The target is a putative Se/S carrier protein-like domain-containing protein from Thermanaerovibrio, and the sequence used here may be just one domain of it.

Target sequence: MAGWVYCLFESASEGMMLHRRLREVGLEHHICPSPRHLTESCGIALKMSGELVERALEAASELKLRVRVVESN

Starting nanobody: EVQLQASGGGFVQPGGSLRLSCAASGSSERDVVMGWFRQAPGKEREFVSAILALGGGRSYYADSVKGRFTISRDNSKNTVYLQMNSLRAEDTATYYCAPTLVGLLRPGFRYWGQGTQVTVSS

Predicted starting complex, target first:
Amino acid sequence: MAGWVYCLFESASEGMMLHRRLREVGLEHHICPSPRHLTESCGIALKMSGELVERALEAASELKLRVRVVESN
Amino acid sequence: EVQLQASGGGFVQPGGSLRLSCAASGSSERDVVMGWFRQAPGKEREFVSAILALGGGRSYYADSVKGRFTISRDNSKNTVYLQMNSLRAEDTATYYCAPTLVGLLRPGFRYWGQGTQVTVSS
Repeated sequence: MAGWVYCLFESASEGMMLHRRLREVGLEHHICPSPRHLTESCGIALKMSGELVERALEAASELKLRVRVVESN
Repeated sequence: EVQLQASGGGFVQPGGSLRLSCAASGSSERDVVMGWFRQAPGKEREFVSAILALGGGRSYYADSVKGRFTISRDNSKNTVYLQMNSLRAEDTATYYCAPTLVGLLRPGFRYWGQGTQVTVSS
């Protein structure tokens, strides 16, 4: 069904805002380095199962965060 | 380096229909959110529609096109479509596809590609 995805941000502070919200709601994810060839994003990403993407994007929308999502694998 | 090519524009009468296509090539990673944007002469680019390619496949629409436009994706062809029905003169614009930032529903990063012209006139 789904592999891993990265949520990418323009700034580290936006990434940490989403991270905190996802921790609060118990949505499993990992902080990791951004993929190297995606140089326009900041150096951190949130990695999660593709099955969780819609829930993560709902949280990002509530926080009005600018998030780009790319598939890995 | 991703190349996004929008196509399918043309001249159509009010009330008519067009289907736009957006094909992606040259990327080792795939954007999960792809969107359509448009720009009429003298105006800023505006959001039209976006689609999430994973999970439940949620779609988003600007209020001005809701009910008239339908976005879809064919994963086997890595292509996104915009079906435009009940076209109006105010839909006249150059249409672009791009990876989309969720939250602000605006194109992410600097990649726009060429657009496709849609002209709706009597």

The site takes in the target's strand from Val67 to Ser72, a helix carrying Glu54 and Leu57, and nearby loops. Numbering runs sequentially along each chain, with no antibody scheme. All structures and outcomes here are a model's predictions, unverified by experiment.

## Three changes in CDR2

Do L52V, G56K and R58T together cost the nanobody affinity? No, it is predicted to gain affinity.

Val52 keeps leucine's packing against the target's Glu54 and also reaches its Leu57. Lys56 and Thr58 form backbone hydrogen bonds to Glu54, which their predecessors scarcely engaged, and Thr58 adds a further hydrogen bond. Surrounding that acid with partners plausibly helps, though no one mutation can take the credit. All three carry forward.

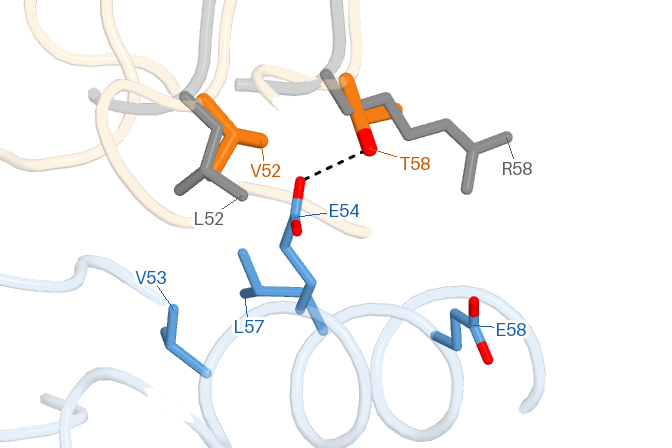
L52V and R58T beside target Glu54 and Leu57, with old side chains gray, new ones orange and target residues blue. These views use one predicted model apiece and draw its polar contacts as dashes; the discussion ignores those that don't recur across predictions.

## Positions 30 and 56

Should we worry about R30L with K56N? Yes, predicted binding is far worse than for the best design so far.

In CDR1, Arg30 had a salt bridge and a backbone hydrogen bond with the target's Glu71, while Lys56 bonded to its Glu54. The model cannot place this variant reliably, so the contacts do not tell us which mutation is responsible.

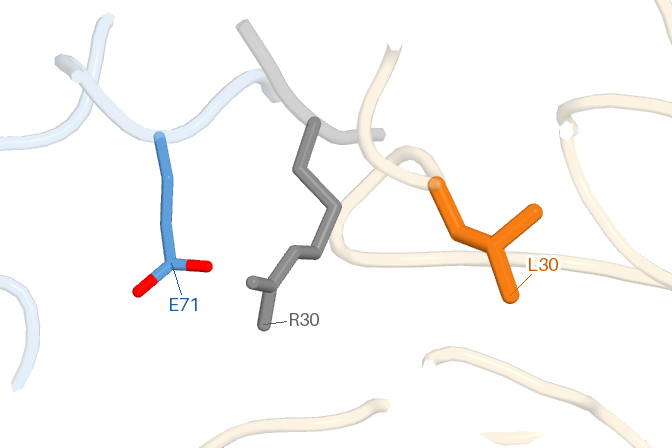
R30L near target Glu71, with the variant laid onto the earlier design's pose.

## Reversing a charge

Does R30E give the target a stronger partner? No, the model predicts an equivalent one, and Arg30 stays.

Glu30 gives up the salt bridge to the target's Glu71 but keeps their backbone bond. It also packs against target Val70 and takes over the nanobody's hydrogen bond to target His37 from Glu29. The salt bridge appears replaceable.

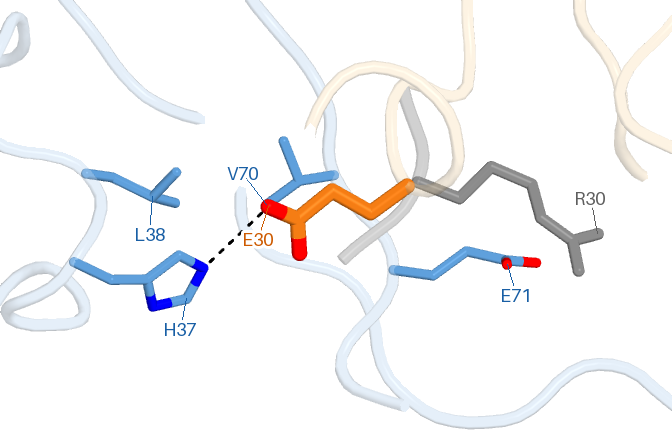
R30E among target His37, Val70 and Glu71.

## A ring in CDR1

Does the E29Y variant lose affinity? No, its predicted affinity rises, making it the best design so far.

Glu29 hydrogen-bonded to the target's His37 and lay against its Val70. Tyr29 packs on target Leu38 and Val70, while the nanobody's Ser27 and Ser28 gain backbone bonds to target Asn73. An uncharged side chain may simply suit this partly hydrophobic patch better than an acid.

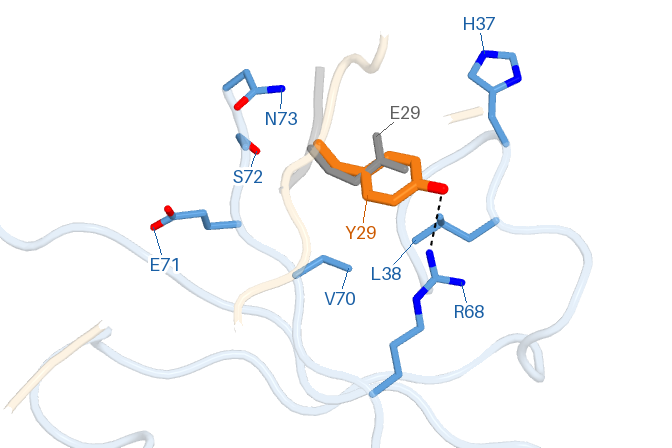
E29Y with target His37, Leu38, Val70 and Asn73.

## Glycine at position 31

Is D31G cause for concern? Yes, binding is predicted to worsen sharply.

Asp31 formed a salt bridge with the target's Arg68, and with glycine no convincing complex emerges. Losing that charge pair is a likely cause, and glycine's flexibility may also loosen CDR1.

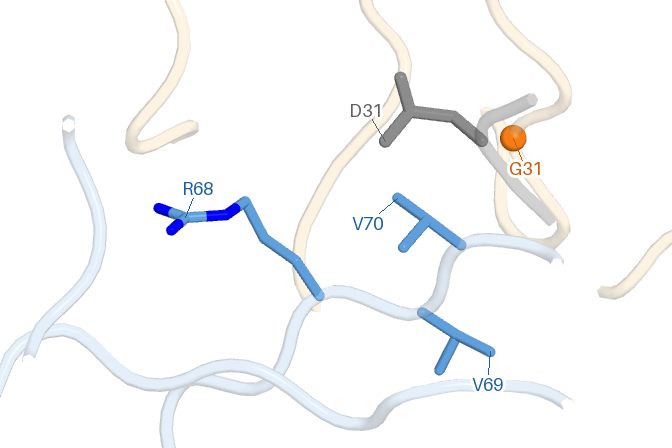
D31G beside target Arg68, Val69 and Val70.

## Proline and arginine

Do D31P and K56R make a stronger partner? No, the prediction is a weaker one.

Pro31 only grazes the target's Val69 and Val70, and the bridge to its Arg68 is gone. Arg56 keeps the backbone bond to target Glu54 and adds a salt bridge to target Glu58. That gain apparently cannot make up for losing Asp31, though the mutations are tested together.

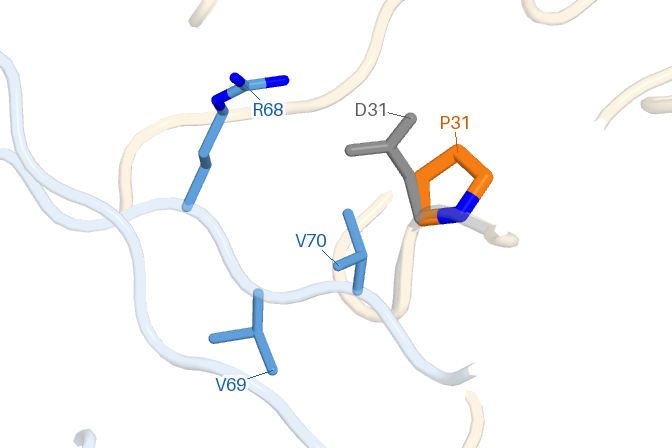
D31P beside target Arg68, Val69 and Val70.

## A methyl group in CDR3

Does G108A cost affinity? No, predicted affinity improves, and the alanine is kept.

Neither residue touches the target consistently in this comparison, so contacts do not explain the gain. Alanine may steady CDR3 by limiting its backbone freedom.

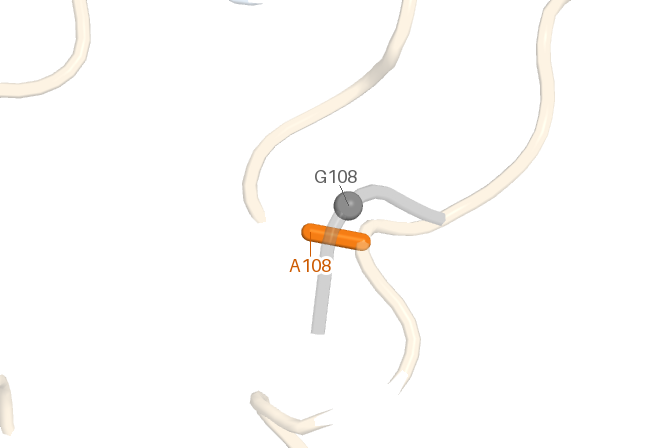
G108A, with no target residue close enough to be drawn.

## Two polar changes in CDR3

Should L104Q with R106E worry us? No, the pair is expected to enhance binding, and both carry forward.

Leu104 simply rested on the target's Arg66. Gln104 does too, but adds hydrogen bonds to the backbone of target Lys64 and Leu65. Arg106 had no steady contact, and Glu106 just brushes Arg66. The new bonds and a more complementary charge could both contribute.

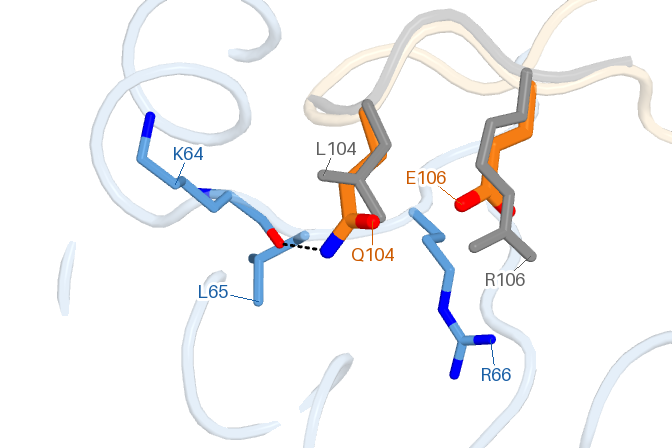
L104Q and R106E beside target Lys64, Leu65 and Arg66.

## Leucine at position 33

Does V33L give the target a stronger partner? No, a much weaker one is predicted.

Val33 lightly touched the target's Leu57 and Val69, and leucine grazes only Val69. The nanobody's Val32 loses its packing on target Glu71, and its Gln104 loses the bond with target Leu65. Such scattered losses suggest that valine helps shape the binding loops.

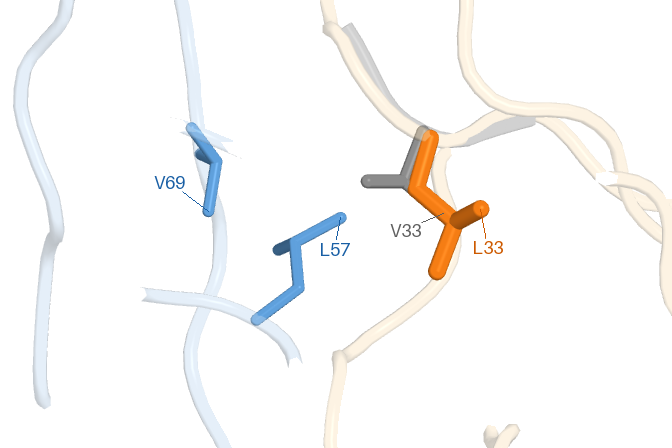
V33L near target Leu57 and Val69.

## Changes across two loops

Do S28D, Y29Q and G57D lower affinity? Yes, the predicted loss is large.

Ser28 and Gly57 made backbone bonds to the target's Asn73 and Glu54 respectively, and neither aspartate holds a contact. Gln29 bonds to target His37 and Glu71, replacing broad packing that by now included target Tyr6 and Pro35. The new acids may be unwelcome near the target's own carboxylates, but this design cannot separate the causes.

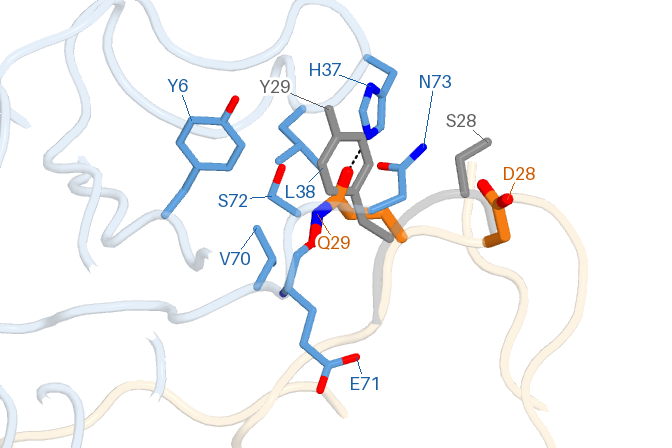
S28D and Y29Q near target His37, Val70, Glu71 and Asn73.

## Tryptophan in CDR2

Is V52W a risk to binding? Yes, modelled binding is far worse.

Tryptophan packs on the target's Glu54 and Leu57 just as valine did, but the nanobody's Lys56, Gly57 and Thr58 all lose their backbone bonds to Glu54. The bulky ring probably pushes CDR2 away, and new salt bridges elsewhere do not compensate.

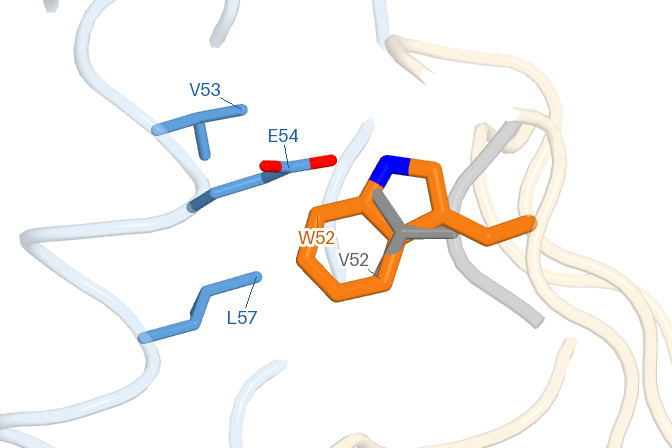
V52W with target Val53, Glu54 and Leu57.

## A larger ring at position 29

Does Y29W make a stronger partner? No, it is predicted to be about equal, so tyrosine remains.

Trp29 covers much the same target surface, trading His37 for Leu38 and adding a hydrogen bond to the backbone of Arg36. There seems to be room here, but no reward for filling it.

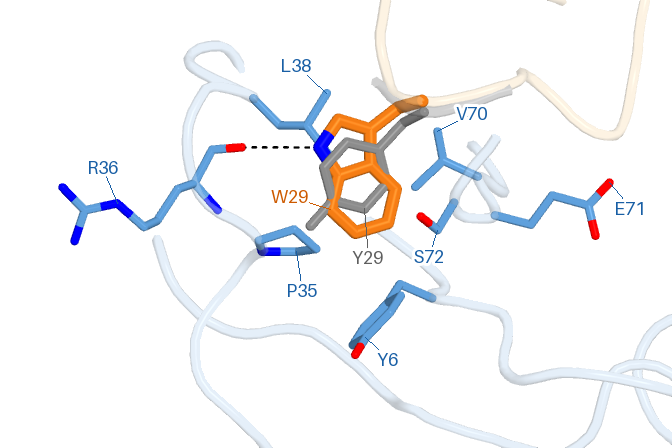
Y29W among target Tyr6, Pro35, Arg36, Leu38 and Val70.

## The start of CDR1

Does the S27L variant lose affinity? Yes, predicted affinity falls.

Leu27 keeps serine's backbone bond to the target's Asn73 and adds no packing. The nanobody's distant Gln104 loses its bond with target Leu65, but nothing in the local contacts explains the decline.

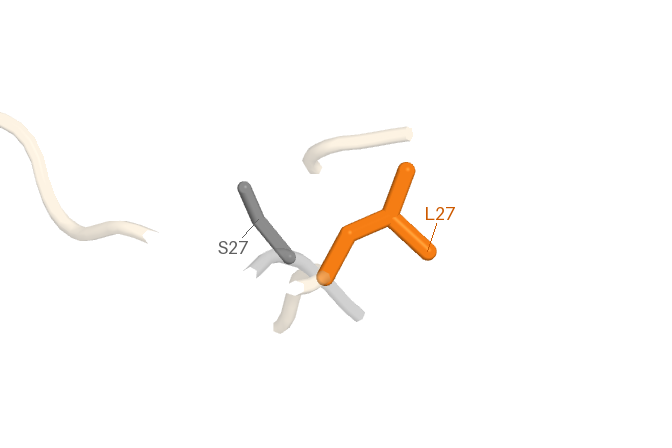
S27L, with no target residue close enough to be drawn.

## Arginine at position 108

Should we be wary of A108R? Yes, binding is expected to weaken.

In the best design so far, Ala108 has settled against the target's Arg68. Arginine gains a salt bridge to target Glu40 but puts its positive charge beside Arg68, and the nanobody's Phe109 loses its packing there. Repulsion and crowding probably outweigh the new bridge.

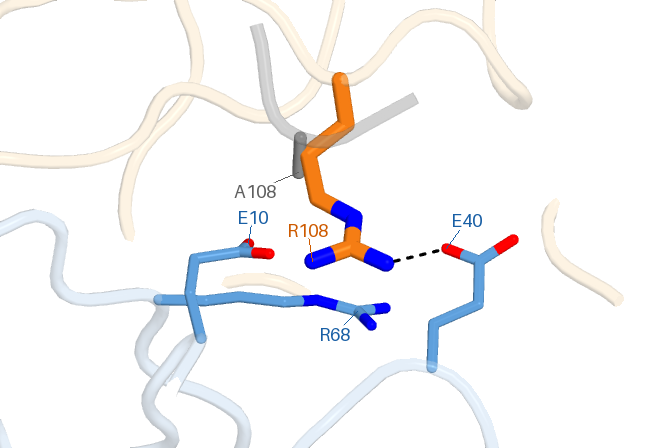
A108R with target Glu10, Glu40 and Arg68.

## Glutamine at position 29

Does Y29Q alone give a stronger partner? No, the model finds an equivalent one, and it is not kept.

Tyrosine's broad packing shrinks to a contact with the target's Leu38, and the nanobody's bonds to target Asn73 disappear, apparently at little cost. This points toward the aspartates, or the combination, in the earlier design with S28D and G57D.

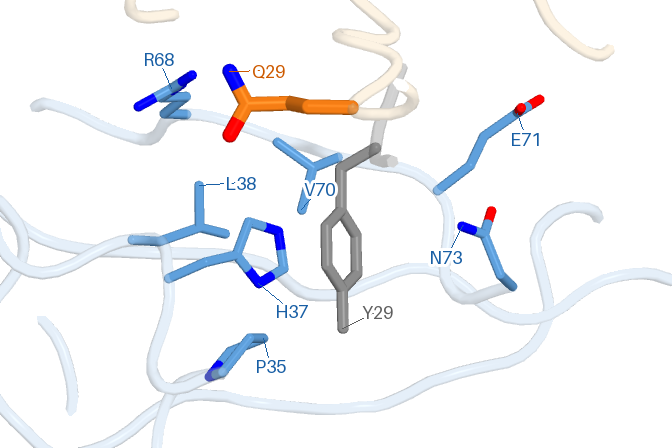
Y29Q near target His37, Leu38, Val70 and Asn73.

## Positions 31 and 103

Do D31W and G103Q reduce affinity? Yes, they are predicted to reduce it greatly.

Trp31 packs on the target's Val70 but cannot form the salt bridge to its Arg68. Gly103 only skimmed the target, whereas Gln103 bonds to target Ser61. Meanwhile, the nanobody's Val102 loses its backbone pairing with target Val67, suggesting that CDR3 is displaced. Either mutation could be costly.

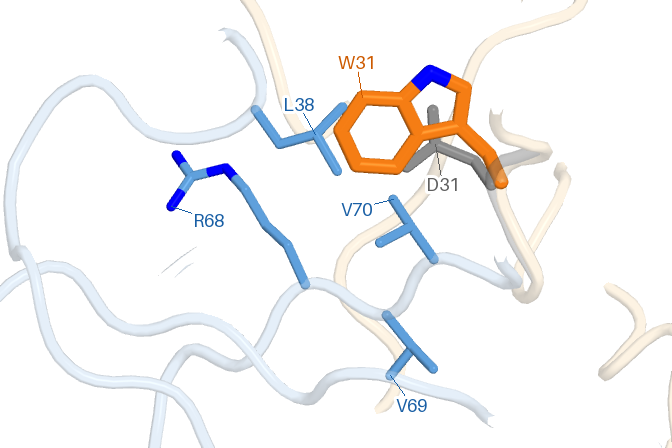
D31W among target Leu38, Arg68, Val69 and Val70.

## Asparagine at position 29

Is Y29N something to worry about? No, it seems to leave predicted binding alone, and Tyr29 stays.

Asn29 hydrogen-bonds to the target's His37 and packs on its Val70, much as the original glutamate did, while the bonds to target Asn73 vanish. With four uncharged residues faring alike, the gain from E29Y may owe more to removing the acid than to adding a ring.

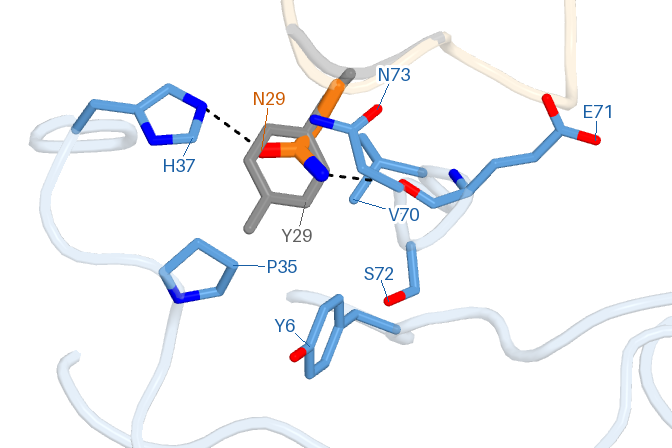
Y29N near target His37, Val70 and Asn73.

## Positions 58 and 109

Do T58A and F109H make a stronger partner? No, a weaker one is predicted.

Ala58 keeps the backbone bond to the target's Glu54 but loses threonine's other hydrogen bond and its packing. His109 lies against target Glu40, where phenylalanine lay against target Arg68. Both changes give up plausibly useful contacts, so the blame cannot be assigned.

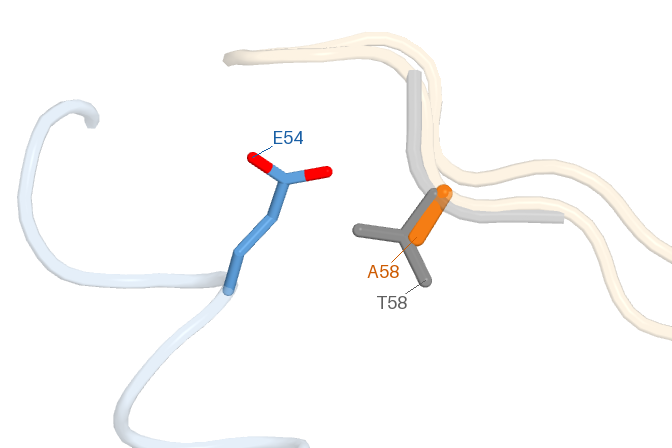
T58A beside target Glu54.

## Serine at position 33

Does the V33S variant lose affinity? Yes, the model predicts a severe loss.

Val33 made only light contact with the target's Leu57 and Val69, yet serine leaves no trustworthy docked structure. As leucine also fared poorly, valine's size and branching probably matter for supporting the loops.

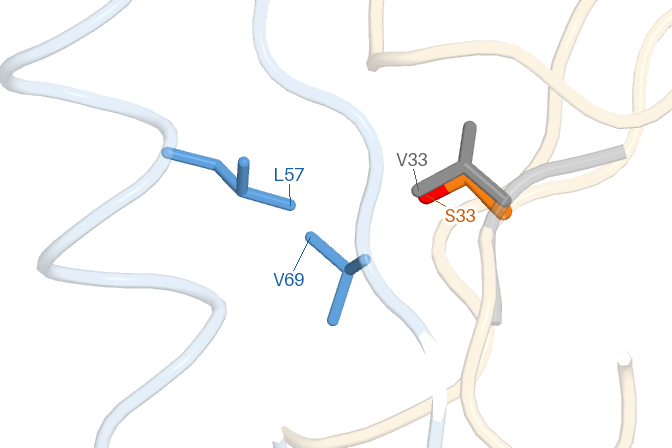
V33S near target Leu57 and Val69, with the variant laid onto the earlier design's pose.

## What this target wants

The best design overall combines E29Y, L52V, G56K, R58T, L104Q, R106E and G108A. It is predicted to bind far better than the starting nanobody, with a confidently modelled interface.

Final nanobody: EVQLQASGGGFVQPGGSLRLSCAASGSSYRDVVMGWFRQAPGKEREFVSAIVALGKGTSYYADSVKGRFTISRDNSKNTVYLQMNSLRAEDTATYYCAPTLVGQLEPAFRYWGQGTQVTVSS

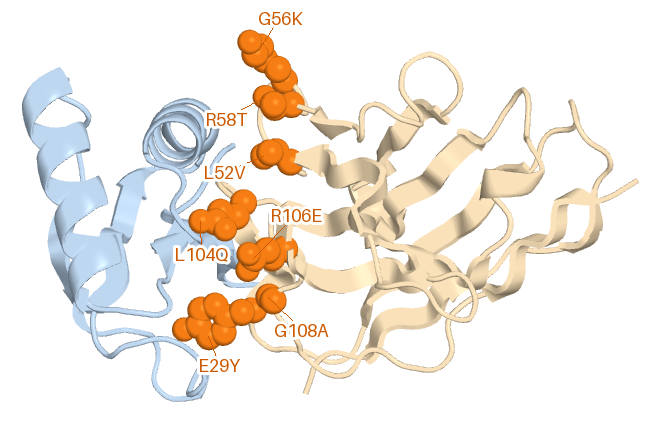
The final complex, with the target pale blue, the nanobody pale orange and side chains that differ from the start as orange spheres.

The predictions favor a binder that pairs its backbone with the target's strand: nanobody Arg30, Val32 and Val102 bond to target Glu71, Val69 and Val67 respectively. Around the target's Arg68, they favor an acid at nanobody position 31, a small alanine at 108 and packing from Leu101 and Phe109. At the target's Glu54, they favor a compact hydrophobe at nanobody position 52 and hydrogen bonds from 56 to 58. The nanobody's Gln104 and Glu106 together suit the loop around target Arg66.

On the nanobody, position 29 accepts varied uncharged side chains, and position 30 accepts arginine or glutamate. The predictions argue against replacing Asp31 or Val33, and against tryptophan at 52, leucine at 27 or arginine at 108.